Mutations in a minibinder against an actinomycete MarR family regulator

The target is a MarR family winged helix-turn-helix transcriptional regulator from Actinomycetes.

Target sequence: MDEALRPLGLSAPQYLCLELLSRAPGASTSDLAREAFVTRQTMSTLLRSLVDRGLAQRAAQASSGRALPARLTPEGWDLLREASRVTVEVERVMISPLSESQLRAVQEALSACIAALEK

Starting binder sequence: SEEEEEFREFAERIRERKRELAEEILERIEESDLSEEEKERRRREADELGFAAAGAMEQGERLFEFFGLMNIAMLIMLKALLRMKRFLREV

Predicted structure:
């Protein structure tokens, strides 16, 4: 995965953060950290790197700024779109050795495993 | 469709459980008797696991959306949850 994103200059965590922002425009740093299951400190550092690259921006409320909402810039949306295209292609290649019947058999076999794990 | 609804309910349930686990892991690290240096190390390990678990959610969403692989997607999401549970036990 990191190798597929490297030509785009993205780490896997950076790509994840772009994905999360696309689903929740205006999310705070705390919201994003909760969605990524990481500390607020780690997410703050990650988000700052995206802002510095012009891929995300914060709302203009400087006076109380620690929880300012963030959103993707047009450049952030463009990079997310390309990274997502590349990622889905990698996933398509990953499943390509399996026929449709093999994929169905795997799906069916996994139903019992999923049920067992949810108990 | 019914499959789409079932998948979305499953995914949201798993996200909620992962959020709860992430909070519990951090809480246990902060409440421990470890030195600050050791706490920092455990926080980094927890964050690496968190990014992997969040990435698994997004991968599952894509596998369902683009390939219709609901059960493979659900298993990927559950496997990451089990890794978080194991980490919590070891902390």

Every structure and every statement about binding here is a computational prediction, not a measurement.

The first candidate, Glu58Ala in the binder's second helix, ranks far below the starting design, its parent. Glu58 forms a salt bridge with target Arg23 and lies against target Glu19, despite their shared charge. With alanine, the complex cannot be modelled reliably, which suggests that a methyl group is too short to serve this site.

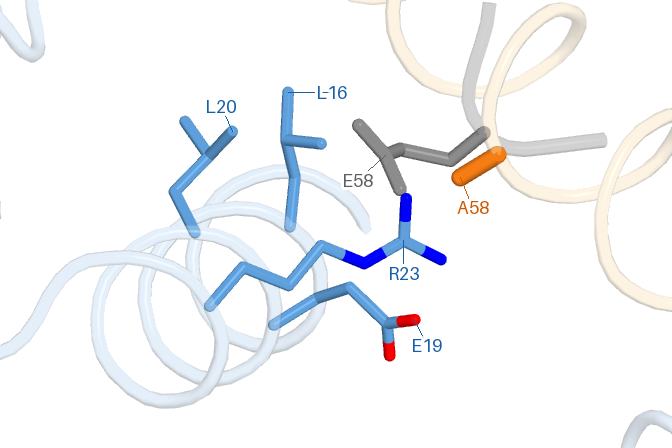
Glu58Ala beside target Leu16, Glu19, Leu20 and Arg23, with the old side chain gray, the new one orange and target residues blue. Here and below, any dashes link polar atoms that lie close in one sampled model; the text goes by what most predictions agree on, which may be fewer bonds.

Glu58Asp+Arg62Met+Leu75Arg also ranks much lower and yields no dependable binding geometry. Aspartate shortens the reach toward target Arg23, and methionine cannot keep the salt bridges from Arg62, in helix 2, to target Glu19 and Glu91. In helix 3, arginine puts a charge where Leu75 meets target Leu110. Any of these could be responsible.

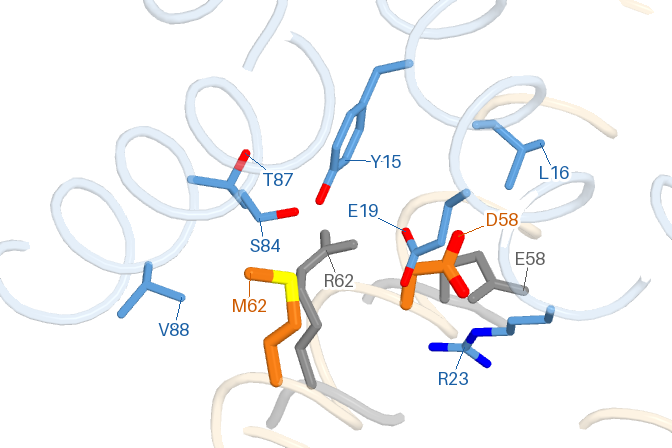
Arg62Met and Glu58Asp near target Tyr15, Glu19, Arg23 and Thr87.

Glu58Lys+Leu69Val+Asn71Ser is predicted to bind far more weakly. Lys58 touches target Leu16 but brings a positive charge near target Arg23, which now pairs with binder Glu61. In the loop after helix 2, Val69 keeps target Ile95 but loses Leu103 and Gln107. Ser71 gives up the asparagine's hydrogen bond to target Ser111 and bonds to the backbone of Leu103 instead of Gln107. Repulsion and shorter side chains may both contribute.

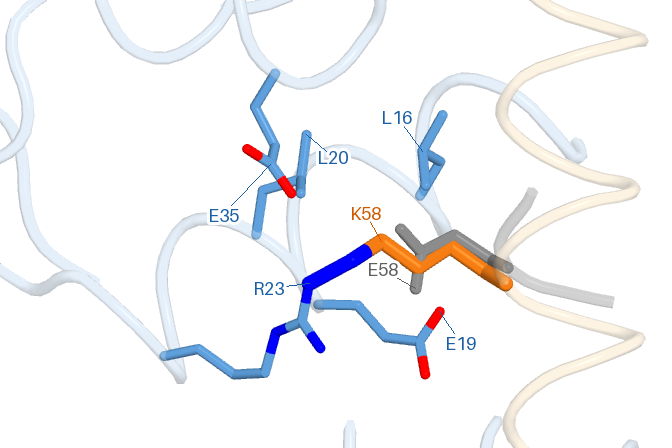
Glu58Lys with target Leu16, Glu19, Leu20, Arg23 and Glu35.

With Asp47Pro+Ala54Ser+Met84Arg, the rank falls sharply, and the binder's placement becomes uncertain. Asp47, in helix 2, hydrogen-bonds to target Thr39 and Thr42, which a proline side chain cannot do. Serine adds polarity where Ala54 sits among target Leu16, Ala36 and Phe37. Met84 only grazes that phenylalanine, so the other two mutations are likelier causes, though neither is tested alone.

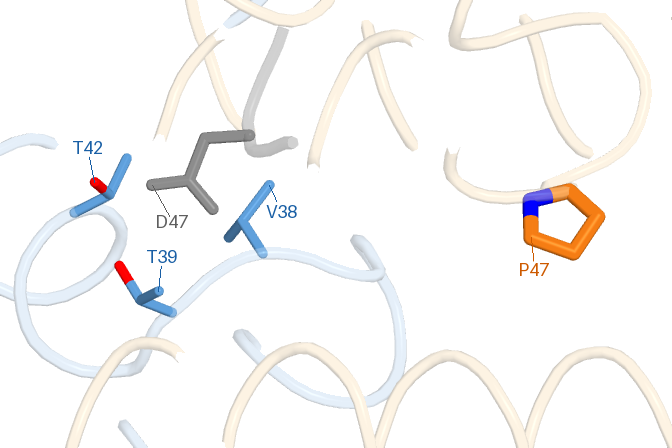
Asp47Pro, overlaid on the parent's pose, with target Val38, Thr39 and Thr42.

Phe10Glu+Glu23Ile+Leu69Pro ranks far lower, with no trustworthy model of the complex. In helix 1, Phe10 rests against target Glu118, where a glutamate could be repelled, while binder Glu23 has only marginal contact with target Arg34. Proline constrains the loop and removes the leucine that spans target Ile95, Leu103 and Gln107.

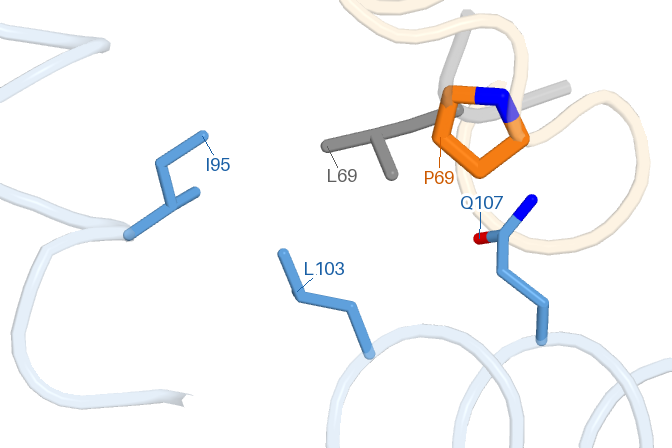
Leu69Pro, superimposed on the parent's pose, with target Ile95, Leu103 and Gln107.

Ala53Ser alone is predicted to bind much more weakly. Ala53, in helix 2, lies against target Phe37, and the serine variant has no well-defined docking. A hydroxyl is probably costly to bury against this ring, and serine is also less favorable in a helix.

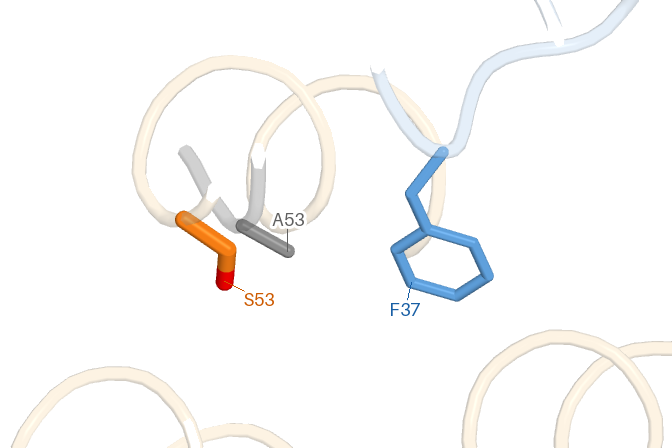
Ala53Ser next to target Phe37.

Lys18Leu, in helix 1, ranks higher and becomes the parent. Both side chains contact target Phe37, so the contacts alone do not explain the gain. Leucine plausibly offers the ring a nonpolar surface without bringing a charge along.

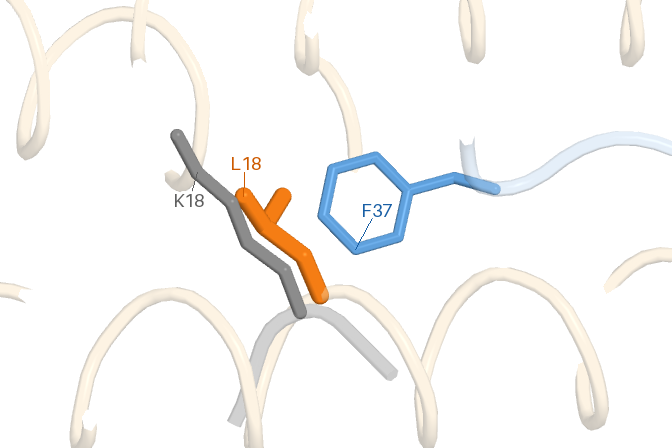
Lys18Leu next to target Phe37.

Glu58Phe ranks about level with this parent and is not kept. The ring lies across target Leu16, Glu19, Leu20 and Arg23, and binder Glu61 takes over the salt bridge to Arg23. Broader packing appears to make up for the lost charge, as alanine presumably could not.

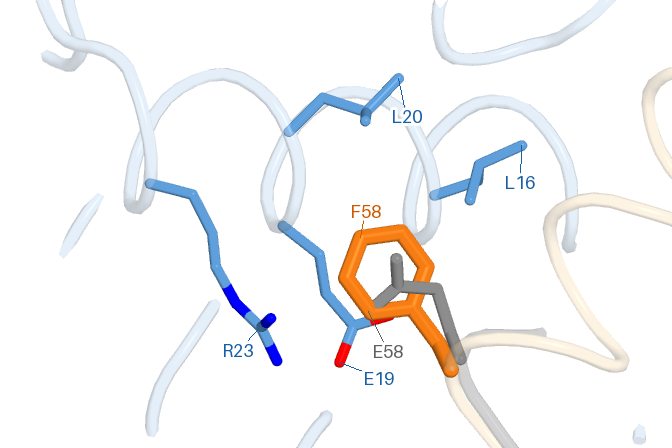
Glu58Phe among target Leu16, Glu19, Leu20 and Arg23.

Predicted binding is far weaker for Arg13Asn+Arg62Phe+Ile72Tyr. Asn13, in helix 1, loses the salt bridge to target Glu118, and binder Phe10 also leaves that residue. Phe62 touches target Tyr15, Glu19 and Thr87 but cannot form the arginine's salt bridges. In helix 3, Ile72 fits against target Val106, Gln107 and Leu110 and makes a backbone hydrogen bond to Gln107, whereas tyrosine meets Ile95 instead. The losses are too widespread to assign to one mutation.

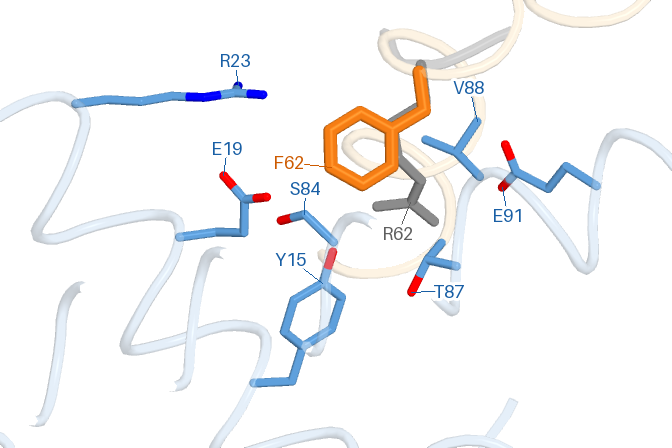
Arg62Phe with target Tyr15, Glu19, Thr87 and Glu91.

Arg19Asn+Arg62Lys+Phe67Trp likewise ranks far below the parent. Binder Asn19, in helix 1, retains target Phe37 but loses Arg34 and the salt bridge to Glu35. Lys62 still pairs with target Glu19 and gains a hydrogen bond to Tyr15, but no longer reaches Glu91. At the end of helix 2, Trp67 keeps target Arg92 and Ile95 while losing Val88 and Glu91. Preserving a charge or an aromatic ring need not preserve the fit.

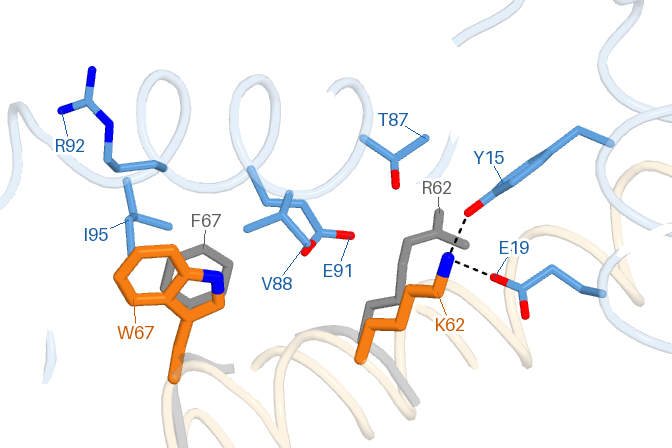
Arg62Lys and Phe67Trp with target Tyr15, Glu19, Val88, Glu91, Arg92 and Ile95.

Phe66Asn, in helix 2, leaves the rank essentially unchanged and is not carried forward. Asparagine touches target Val88 as phenylalanine does, suggesting that this contact does not need a large hydrophobic group.

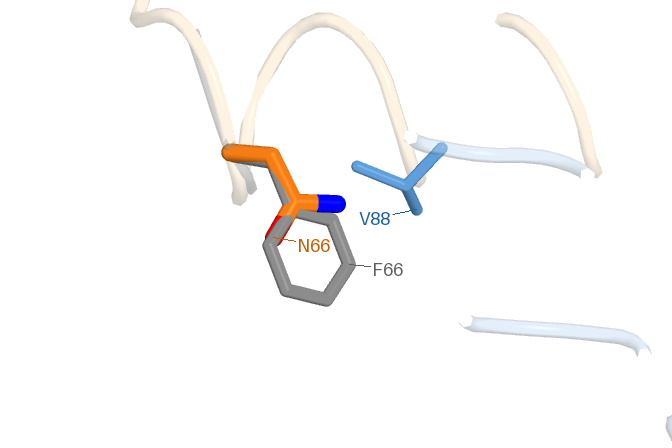
Phe66Asn beside target Val88.

Asn71Ala is predicted to bind about as tightly as the parent, which stays in place. This helix 3 position loses its hydrogen bond to the target Gln107 backbone and its contact with Ile114, but still touches Gln107 and now meets Leu110. The hydrogen bond seems dispensable, perhaps because alanine suits both the helix and the nonpolar neighbor.

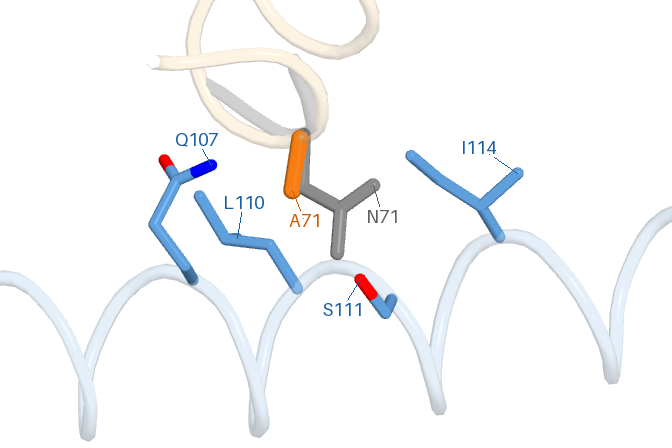
Asn71Ala with target Gln107, Leu110, Ser111 and Ile114.

Ala53Arg+Glu58Leu+Leu78Phe ranks lower. Arg53 only brushes target Phe37, and Leu58 touches target Glu19 without the wider coverage of phenylalanine, leaving target Arg23 to binder Glu61. In helix 3, Phe78 retains target Leu117 but loses Ile114. Binder Arg62 also trades its salt bridge with target Glu19 for a hydrogen bond to Tyr15. Poorer packing at several sites may add up.

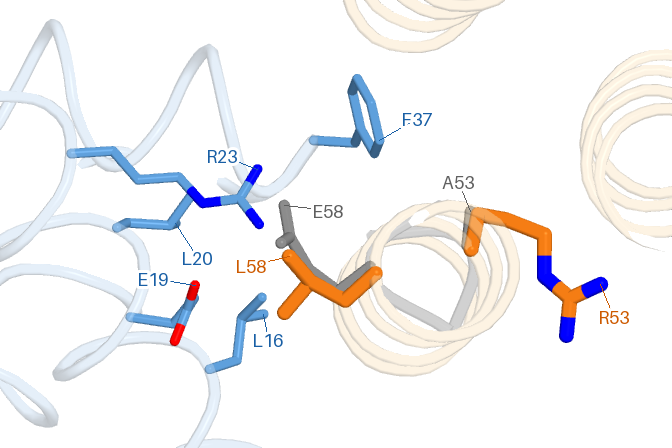
Glu58Leu and Ala53Arg with target Leu16, Glu19, Leu20, Arg23 and Phe37.

Arg15Pro+Glu23Trp+Phe51His drops far down the ranking, and its bound position is unresolved. Proline removes a charge near target Arg23 but is likely to disrupt helix 1. Binder Glu23 has no consistent target contact in this parent. Histidine brings polarity to helix 2 where Phe51 fills a largely nonpolar patch of target Pro13, Leu16, Ala36, Val38, Thr42 and Leu46. Either the proline or the histidine could account for the result.

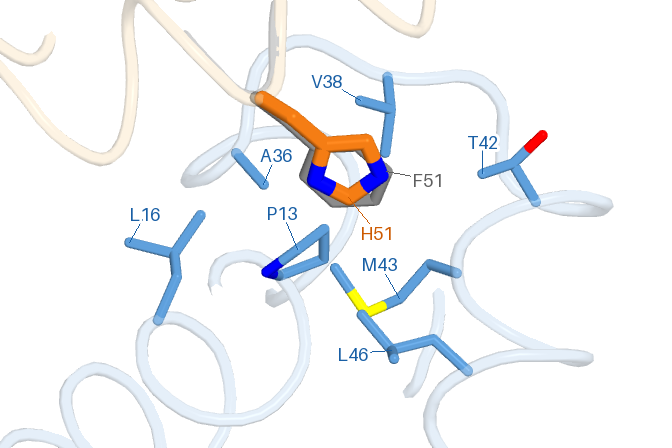
Phe51His, overlaid on the parent's pose, with target Pro13, Leu16, Ala36, Val38, Thr42 and Leu46.

Met70Pro makes no appreciable difference to the rank and is not adopted. Both residues make only glancing contact with target Gln107, although binder Leu63 loses touch with target Glu91. Position 70 begins helix 3, where proline is generally easier to accommodate than in mid-helix.

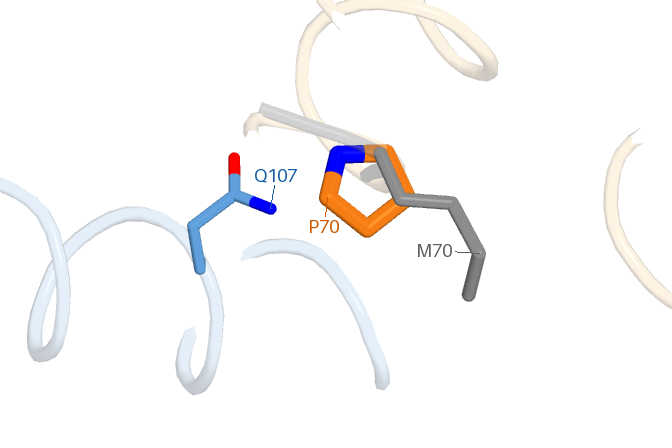
Met70Pro near target Gln107.

Phe51Leu+Ala54Leu+Glu58Phe is predicted to bind more tightly and replaces the parent. Leu51 covers less than phenylalanine, keeping only target Pro13 and Val38. Leu54 holds the alanine's contacts with target Leu16, Ala36 and Phe37 and extends to Leu20. Phe58 again spans target Leu16, Glu19, Leu20 and Arg23. Binder Glu61 pairs with target Arg23, while binder Arg62 loses its salt bridge to target Glu19. Because Glu58Phe alone is neutral, the gain probably involves one or both leucines, perhaps by redistributing bulk along helix 2.

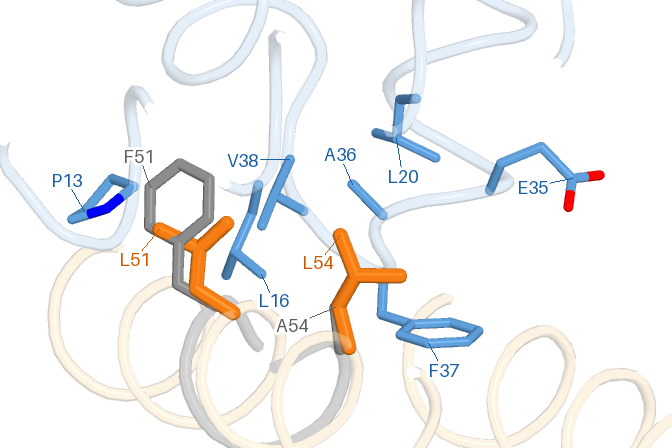
Phe51Leu and Ala54Leu with target Pro13, Leu16, Leu20, Ala36, Phe37 and Val38.

The best design overall carries Lys18Leu+Phe51Leu+Ala54Leu+Glu58Phe. It ranks far above the starting design, and its interface is predicted with confidence.

Final binder sequence: SEEEEEFREFAERIRERLRELAEEILERIEESDLSEEEKERRRREADELGLAALGAMFQGERLFEFFGLMNIAMLIMLKALLRMKRFLREV

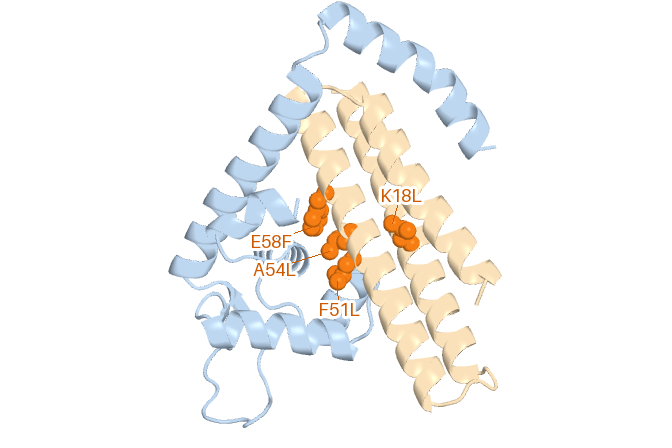
The final complex, with the target pale blue, the binder pale orange and the side chains that differ from the start as orange spheres.

The predictions favor nonpolar side chains around target Phe37, Leu16 and Leu20: leucine at binder position 18, alanine at 53, and Leu51, Leu54 and Phe58 as a set. Position 58 accepts glutamate or phenylalanine, and in both cases the binder supplies an acidic partner for target Arg23. A second, largely hydrophobic surface uses binder Phe67, Leu69, Ile72, Leu75 and Leu78 to cover the target from Val88 to Leu117. The favored designs also retain binder Asp47 for hydrogen bonds to target Thr39 and Thr42, and binder Arg13, Arg19 and Arg62 opposite target Glu118, Glu35 and Glu91, respectively. Support for these polar contacts and for the second surface comes from the modelled contacts and combined mutations only.

Binder positions 66, 70 and 71 tolerate the single substitutions tried. The predictions most clearly disfavor serine at 53 and alanine at 58. Less directly, they argue against a positive charge facing target Arg23, polar groups in the hydrophobic patches, and proline at 15, 47 or 69.